Mutational analysis of a minibinder against a putative gamma-glutamylcyclotransferase from Periconia

Target sequence: MGAQPHTAFFYGTLMSPTVLALALQAPKSKDLNPTPAVLPAYTRRRVQNAAYPAIIPSTSSHSVQGMLISGLSDADIKALDRFEGDEYQRVEVKVRVVSSLSSASSQSAEGEGEEVEAETYIWIAGEDHLEDEEWDFERFVKEEMGGFLAGEGL

Starting binder sequence: SEEEGLSEEEREALRALMRLYAEYFGGEPREEEAFERAAARDFRYMREEGDMDALLRAAEESPEAAFSVFASEWQERHRERRRRRRRREQ

The predicted pose of the binder on its target:
């Protein structure tokens, strides 16, 4: 008798299969099938003095590209809650599946693809701790992930 | 190399983690190099401040067991880094 699985929307460092596996404490990320998706009416910003991002609610002209992961157990969610800590809150959202993140980066994916209910982590530690700069995953992988993993930065 | 300063047993554990990494996540040299550097650095920390014996025993059982112990130690350090950030902002 298994627990009912969870579906989560990841928009930050957890989009790296390496970081996700570390957060879940198991290399099972290859058994998880990520699906590109877009979260409307949120904006993604860099956290001050950190390599990781946060999202906050915004107008419908903004959206956040990310990945859906389904099949997460209750234990997986507890591990993610511990990883994200008390600066984030896990909330229910609706996201729209897209064919690729490159089509999502053309902006507005509204009215396309399946709408899916998911959980995600939103910032609750105050907007004054966020930069106006949007956080970029490719830049993180290229320039910051090594330090993030090695503990050389935040 | 990232193996400098490690015992033979520690180097064997690092190689096991790198083989598991390549099997599960491989293909990108930059990510592989970043993970290896992180693992080697955390091995040095675990020898001094963590539970390196637990990792070495787990590595004798399987690469997956070693990964689980490594990930648990990595998470403790990640939480510590976040606490340091918050202290500097206070």
């Amino acid at each position: 008798m298994g627990a009912q699985p969870h579906t989560a929307f990841f928009y930050g460092t957890l989009m790296s299969p390496t970081v996700l596996a570390l957060a879940l404490q198991a290399p099972k990320s290859k058994d998880l099938n990520p699906t590109p998706a877009v979260l409307p009416a949120y904006t993604r910003r860099r956290v001050q003095n950190a390599a990781y991002p946060a999202i906050i609610p915004s107008t419908s002209s903004h959206s956040v590209q990310g990945m859906l992961i389904s099949g997460l157990s209750d234990a997986d969610i507890k591990a993610l809650d511990r990883f994200e800590g008390d600066e984030y809150q896990r909330v229910e959202v609706k996201v729209r599946v897209v064919s690729s993140l490159s089509s999502a980066s053309s902006q507005s994916a509204e009215g396309e693809g399946e709408e899916v209910e998911a959980e995600t982590y939103i910032w609750i530690a105050g907007e004054d701790h966020l930069e106006d700069e949007e956080w970029d995953f490719e830049r993180f992988v290229k320039e910051e992930m090594g330090g993030f993993l090695a503990g050389e930065g935040l | 190399s990232e193996e400098e300063g490690l015992s033979e047993e520690e180097r064997e554990a690092l190689r096991a983690l790198m083989r598991l990494y390549a099997e599960y996540f491989g293909g990108e040299p930059r990510e592989e190099e970043a993970f290896e550097r992180a693992a080697a650095r955390d091995f040095r920390y675990m020898r001094e401040e963590g539970d390196m014996d637990a990792l070495l025993r787990a590595a004798e059982e399987s690469p997956e067991a070693a990964f689980s112990v490594f990930a648990s130690e990595w998470q403790e350090r990640h939480r510590e880094r976040r606490r340091r950030r918050r202290r500097r902002e206070q």

All structures here are computed, and every gain, loss or retention of binding is a prediction rather than a measurement.

1. Mutating binder arginine 41 to phenylalanine, arginine 86 to glutamate and arginine 88 to methionine is predicted to weaken binding. Position 41, in helix 2, loses its salt bridge to target Glu152. In helix 4, position 86 trades a salt bridge to target Asp86 for like-charge proximity to Asp86 and Glu87, while Met88 finds no steady partner. Removing positive charge beside these acidic residues is the likely cost, and the starting design remains the baseline.

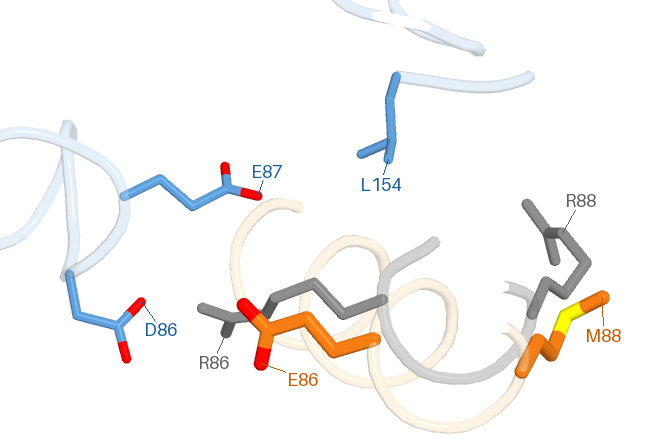
Arginine 86 to glutamate and arginine 88 to methionine near target Asp86, Glu87 and Leu154, with old side chains gray, new ones orange and target residues blue. These views use one predicted model apiece and draw its polar contacts as dashes; the text counts only contacts that most of the models share.

2. With arginine 41 to tyrosine and phenylalanine 67 to methionine, predicted binding weakens greatly. Tyr41 rests on target Ala150 but cannot replace the salt bridge. In helix 4, Phe67 lies across target Ala21, Leu22, Gln25, Ala26 and Pro27, whereas methionine only grazes Leu22. A slender, flexible chain seems a poor substitute for a ring on this broad surface.

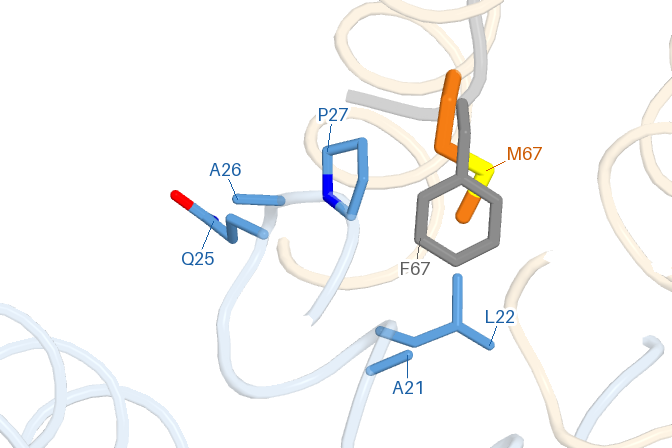
Phenylalanine 67 to methionine beside target Ala21, Leu22 and Gln25 to Pro27.

3. Phenylalanine 35 to leucine, tryptophan 74 to glutamine and arginine 88 to tyrosine are together predicted to weaken binding severely. The variant cannot be placed reliably on the target, so its contacts are unknown. In the baseline, Phe35 touches target Thr18, and Trp74 sits among target Leu22, Phe83, Phe148 and Leu149, hydrogen bonding to the Leu149 backbone. A smaller, polar residue in that hydrophobic cluster is the main suspect.

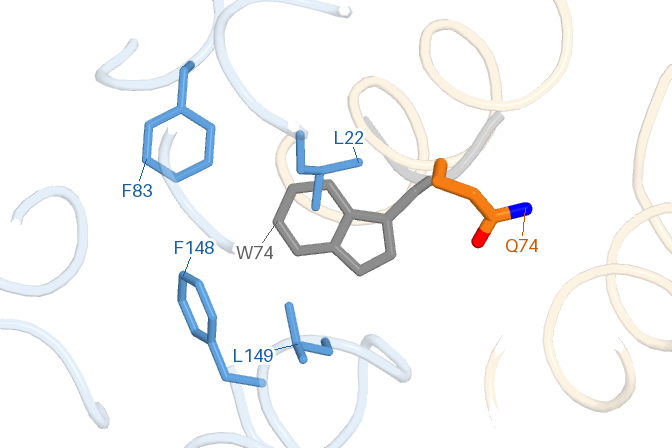
Tryptophan 74 to glutamine with target Leu22, Phe83, Phe148 and Leu149.

4. The variant carrying alanine 34 to leucine, aspartate 42 to valine and phenylalanine 67 to tryptophan is predicted to strengthen binding. In helix 2, Leu34 reaches target Met145, and Val42 meets target Ala150 where aspartate had no stable contact. Trp67 keeps the packing of phenylalanine and adds a hydrogen bond to the target Ala21 backbone, which its indole NH makes possible. Any of these may contribute, and all three enter the baseline.

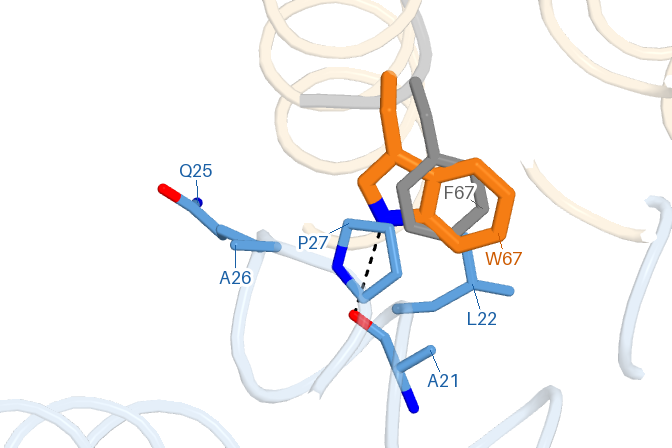
Phenylalanine 67 to tryptophan beside target Ala21, Leu22 and Gln25 to Pro27.

5. Changing glutamate 64 to aspartate, serine 72 to alanine and glutamine 75 to valine, all in helix 4, is predicted to strengthen binding. Position 75 gives up hydrogen bonds to target Gln25 and the Leu22 and Ala23 backbone, and settles against target Phe83. Asp64 and Ala72 merely brush target Pro27 and Gln25, respectively, while binder Glu76 gains a salt bridge to target Arg82. The nonpolar contact and new ion pair may outweigh the lost bonds. This variant becomes the baseline.

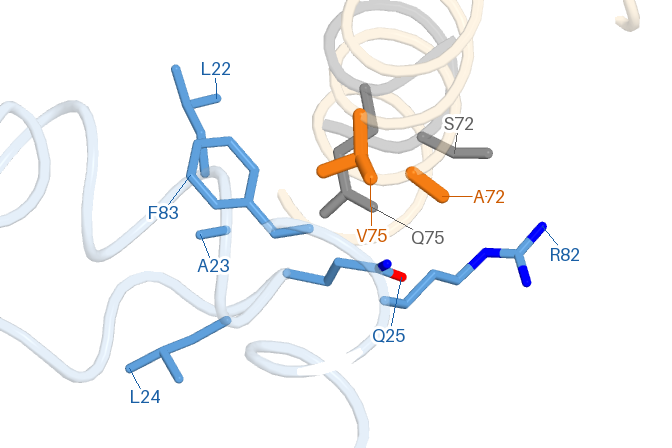
Glutamine 75 to valine and serine 72 to alanine near target Leu22 to Gln25, Arg82 and Phe83.

6. Predicted binding is essentially unchanged by arginine 77 to tyrosine, arginine 81 to glutamine and arginine 88 to phenylalanine. Tyr77 gains a hydrogen bond to the target Ala150 backbone and contact with Gly151. Gln81 lies against target Gly151 and Leu154 as arginine did, and position 88 still has no steady partner. These helix 4 charges appear dispensable, but the baseline is kept.

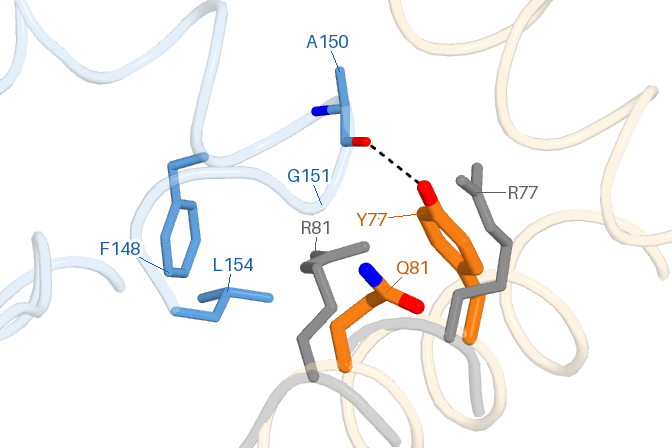
Arginine 81 to glutamine and arginine 77 to tyrosine near target Phe148, Ala150, Gly151 and Leu154.

7. Leucine 34 to phenylalanine, arginine 79 to leucine and glutamate 89 to isoleucine are predicted to leave binding about the same. Phe34 covers target Gly146, as leucine now does. Leu79 removes a like-charge pairing with target Arg82 but also a hydrogen bond to its backbone, and Ile89 forfeits hydrogen bonds to target Asn49 and His129. Gains and losses may cancel, and none of the mutations is retained.

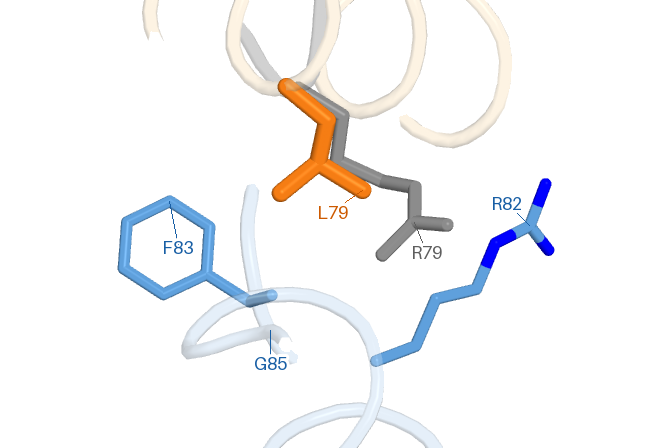
Arginine 79 to leucine near target Arg82, Phe83 and Gly85.

8. Tryptophan 67 to leucine, paired with glutamate 76 to aspartate, is predicted to weaken binding. Leu67 still touches target Ala26 and Pro27 but loses Ala21, Leu22 and the backbone hydrogen bond. Because Asp76 preserves the salt bridge to target Arg82, position 67 is the likelier cause, consistent with a preference for a large aromatic residue there.

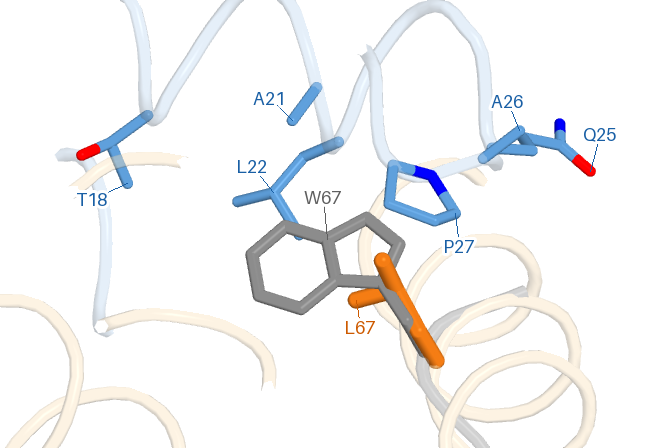
Tryptophan 67 to leucine near target Thr18, Ala21, Leu22 and Gln25 to Pro27.

9. Weaker binding is predicted for tyrosine 21 to phenylalanine, phenylalanine 25 to tyrosine and arginine 30 to proline. In helix 1, Phe21 still leans on target Thr18 but lacks the hydroxyl to hydrogen bond with it, and Tyr25 exchanges target Pro17 for Ser29 while keeping Ala21. In helix 2, Pro30 loses the hydrogen bond to the target Lys142 backbone. The missing polar contacts may account for the decline.

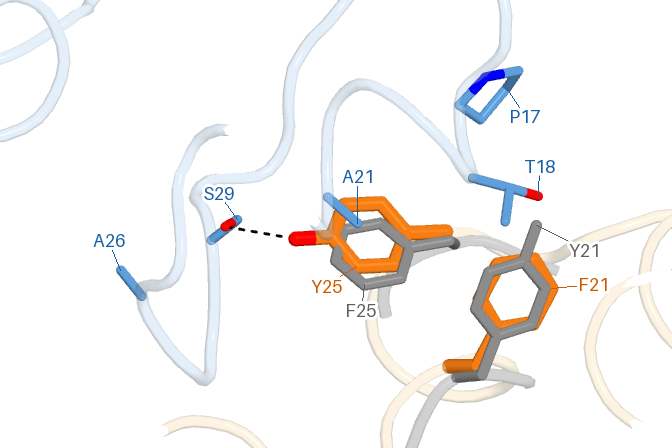
Phenylalanine 25 to tyrosine and tyrosine 21 to phenylalanine near target Pro17, Thr18, Ala21, Ala26 and Ser29, with the old binder superimposed on the new pose.

10. Arginine 37 to histidine, alanine 72 to glutamine and arginine 79 to tryptophan are predicted to weaken binding. His37, shorter and largely uncharged, drops a salt bridge from helix 2 to target Glu152. Gln72 remains marginal, and Trp79 keeps the hydrogen bond to the target Arg82 backbone while adding contact with Gly85. The lost ion pair is a plausible cause, though binder Val75 also leaves target Phe83.

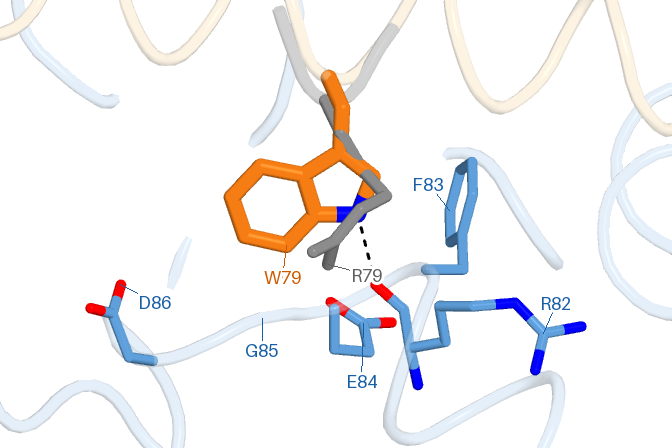
Arginine 79 to tryptophan beside target Arg82 to Asp86.

11. Combining phenylalanine 35 to tyrosine with arginine 85 to glutamine weakens predicted binding. Tyr35 has only faint contact with target Thr18. Near the end of helix 4, Gln85 keeps target Asn49 and gains Leu154, but loses the hydrogen bond to Tyr52 and the salt bridge to Glu87. Either the added hydroxyl or the removed charge could be responsible.

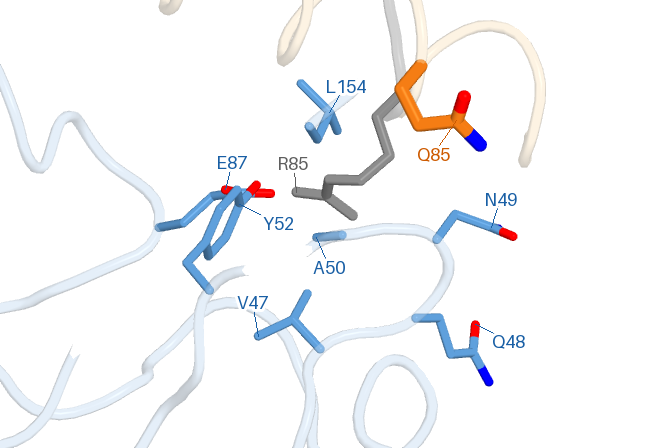
Arginine 85 to glutamine near target Val47 to Ala50, Tyr52, Glu87 and Leu154.

12. Phenylalanine 35 to serine and tryptophan 74 to valine are predicted to weaken binding sharply. Ser35 no longer holds target Thr18. Val74 retains only target Leu149, losing Leu22, Phe83, Phe148 and the backbone hydrogen bond. Hydrophobicity without size is probably insufficient here, although both variants at position 74 also alter Phe35, so the effects cannot be separated.

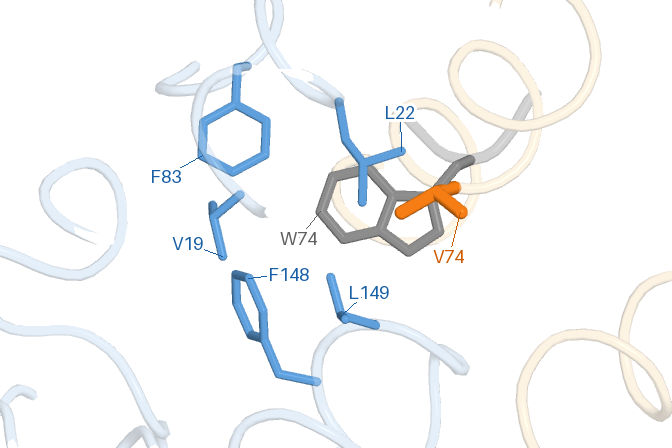
Tryptophan 74 to valine with target Val19, Leu22, Phe83, Phe148 and Leu149.

13. Tyrosine 24 to methionine with arginine 85 to lysine is predicted to strengthen binding. Met24, in helix 1, stays on target Pro27 and releases Lys30. Lys85 hydrogen bonds to the target Gln48 backbone and lies against Asn49 and Leu154. Like glutamine, it loses the bonds to target Tyr52 and Glu87, so these seem inessential. Its positive charge or new backbone bond may help, as may Met24. Both mutations join the baseline.

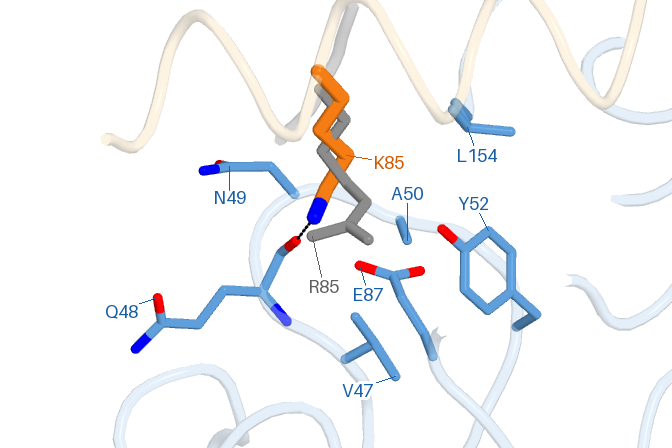
Arginine 85 to lysine near target Val47 to Ala50, Tyr52, Glu87 and Leu154.

14. Mutating valine 75 to lysine and arginine 82 to proline greatly weakens predicted binding. Lys75 moves from target Phe83 to Ala23. Binder Arg82 had touched target Tyr52, hydrogen bonded to the Phe83 and Glu84 backbone and paired with Glu87; proline does none of this and may distort helix 4. The whole binder shifts, and its Trp67 loses the hydrogen bond to target Ala21.

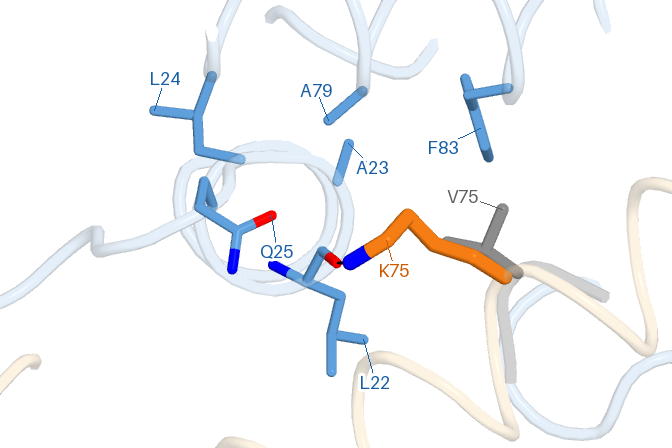
Valine 75 to lysine near target Leu22 to Gln25, Ala79 and Phe83.

15. A large loss of binding is predicted for arginine 41 to asparagine, alanine 71 to lysine and glutamate 76 to aspartate. Asn41 reduces the salt bridge with target Glu152 to a hydrogen bond, while Asp76 still pairs with target Arg82. Lys71 gains hydrogen bonds to the target Leu24 and Gln25 backbone, yet neighboring binder Trp67 loses its own to Ala21. Lysine may crowd a spot where alanine lets helix 4 lie close.

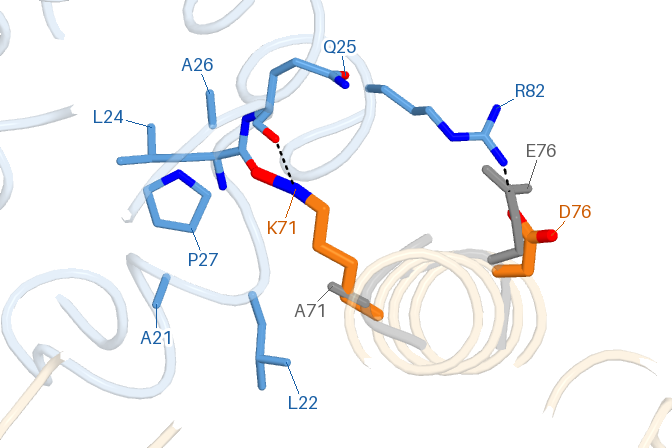
Alanine 71 to lysine and glutamate 76 to aspartate near target Ala21, Leu22, Leu24 to Pro27 and Arg82.

16. Tyrosine 21 to leucine, alanine 38 to tryptophan and glutamate 76 to proline are predicted to weaken binding substantially. Leu21 loses target Thr18, and Pro76 abandons target Arg82 and may kink helix 4. Trp38 keeps target Leu149 but trades Ala150 for Val141 and Met145. Its bulk may displace helix 2, since binder Arg30 and Leu34 also lose their contacts.

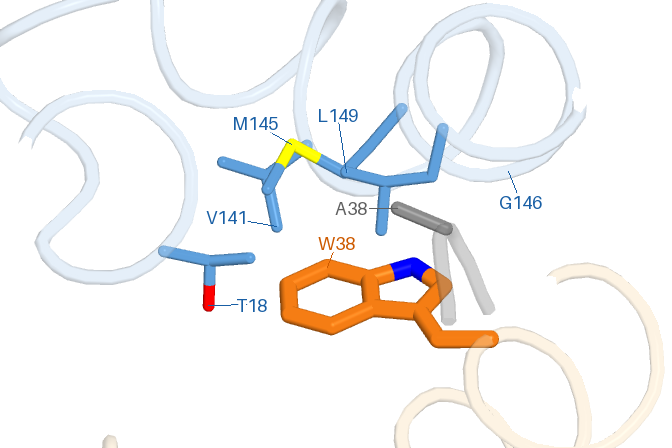
Alanine 38 to tryptophan near target Thr18, Val141, Met145, Gly146 and Leu149, with the old binder superimposed on the new pose.

The best design is variant 13, which also carries the mutations of variants 4 and 5. It is predicted to bind far more strongly than the starting design, with a confidently modelled interface.

Final binder sequence: SEEEGLSEEEREALRALMRLYAEMFGGEPREEELFERAAARVFRYMREEGDMDALLRAAEESPDAAWSVFAAEWVERHRERRRRKRRREQ

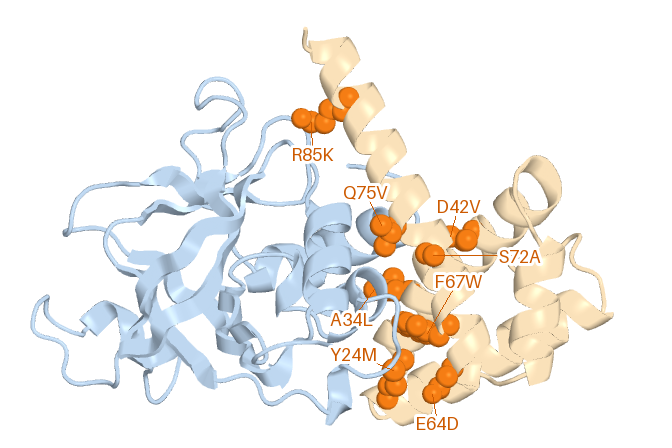
The final complex, with the target pale blue, the binder pale orange and side chains that differ from the start as orange spheres.

Although every variant combines mutations, the predictions consistently favor an interface carried by helix 4. They favor tryptophan at binder position 74, among target Leu22, Phe83, Phe148 and Leu149, and a large aromatic residue at 67, preferably tryptophan, across target Ala21 to Pro27. Compact nonpolar residues suit the close approaches, with alanine at 38 and 71 and valine at 75. Around this core, the predictions favor binder Tyr21 against target Thr18, arginines at 37 and 41 toward target Glu152, arginines at 82 and 86 toward target Asp86 and Glu87, lysine at 85, and an acidic residue at 76 facing target Arg82. Binder positions 77, 81 and 88 appear tolerant. They disfavor shrinking the aromatic anchors, adding bulk at 38 or 71, placing negative charge beside the target's acidic loop, and introducing proline into the contacting helices.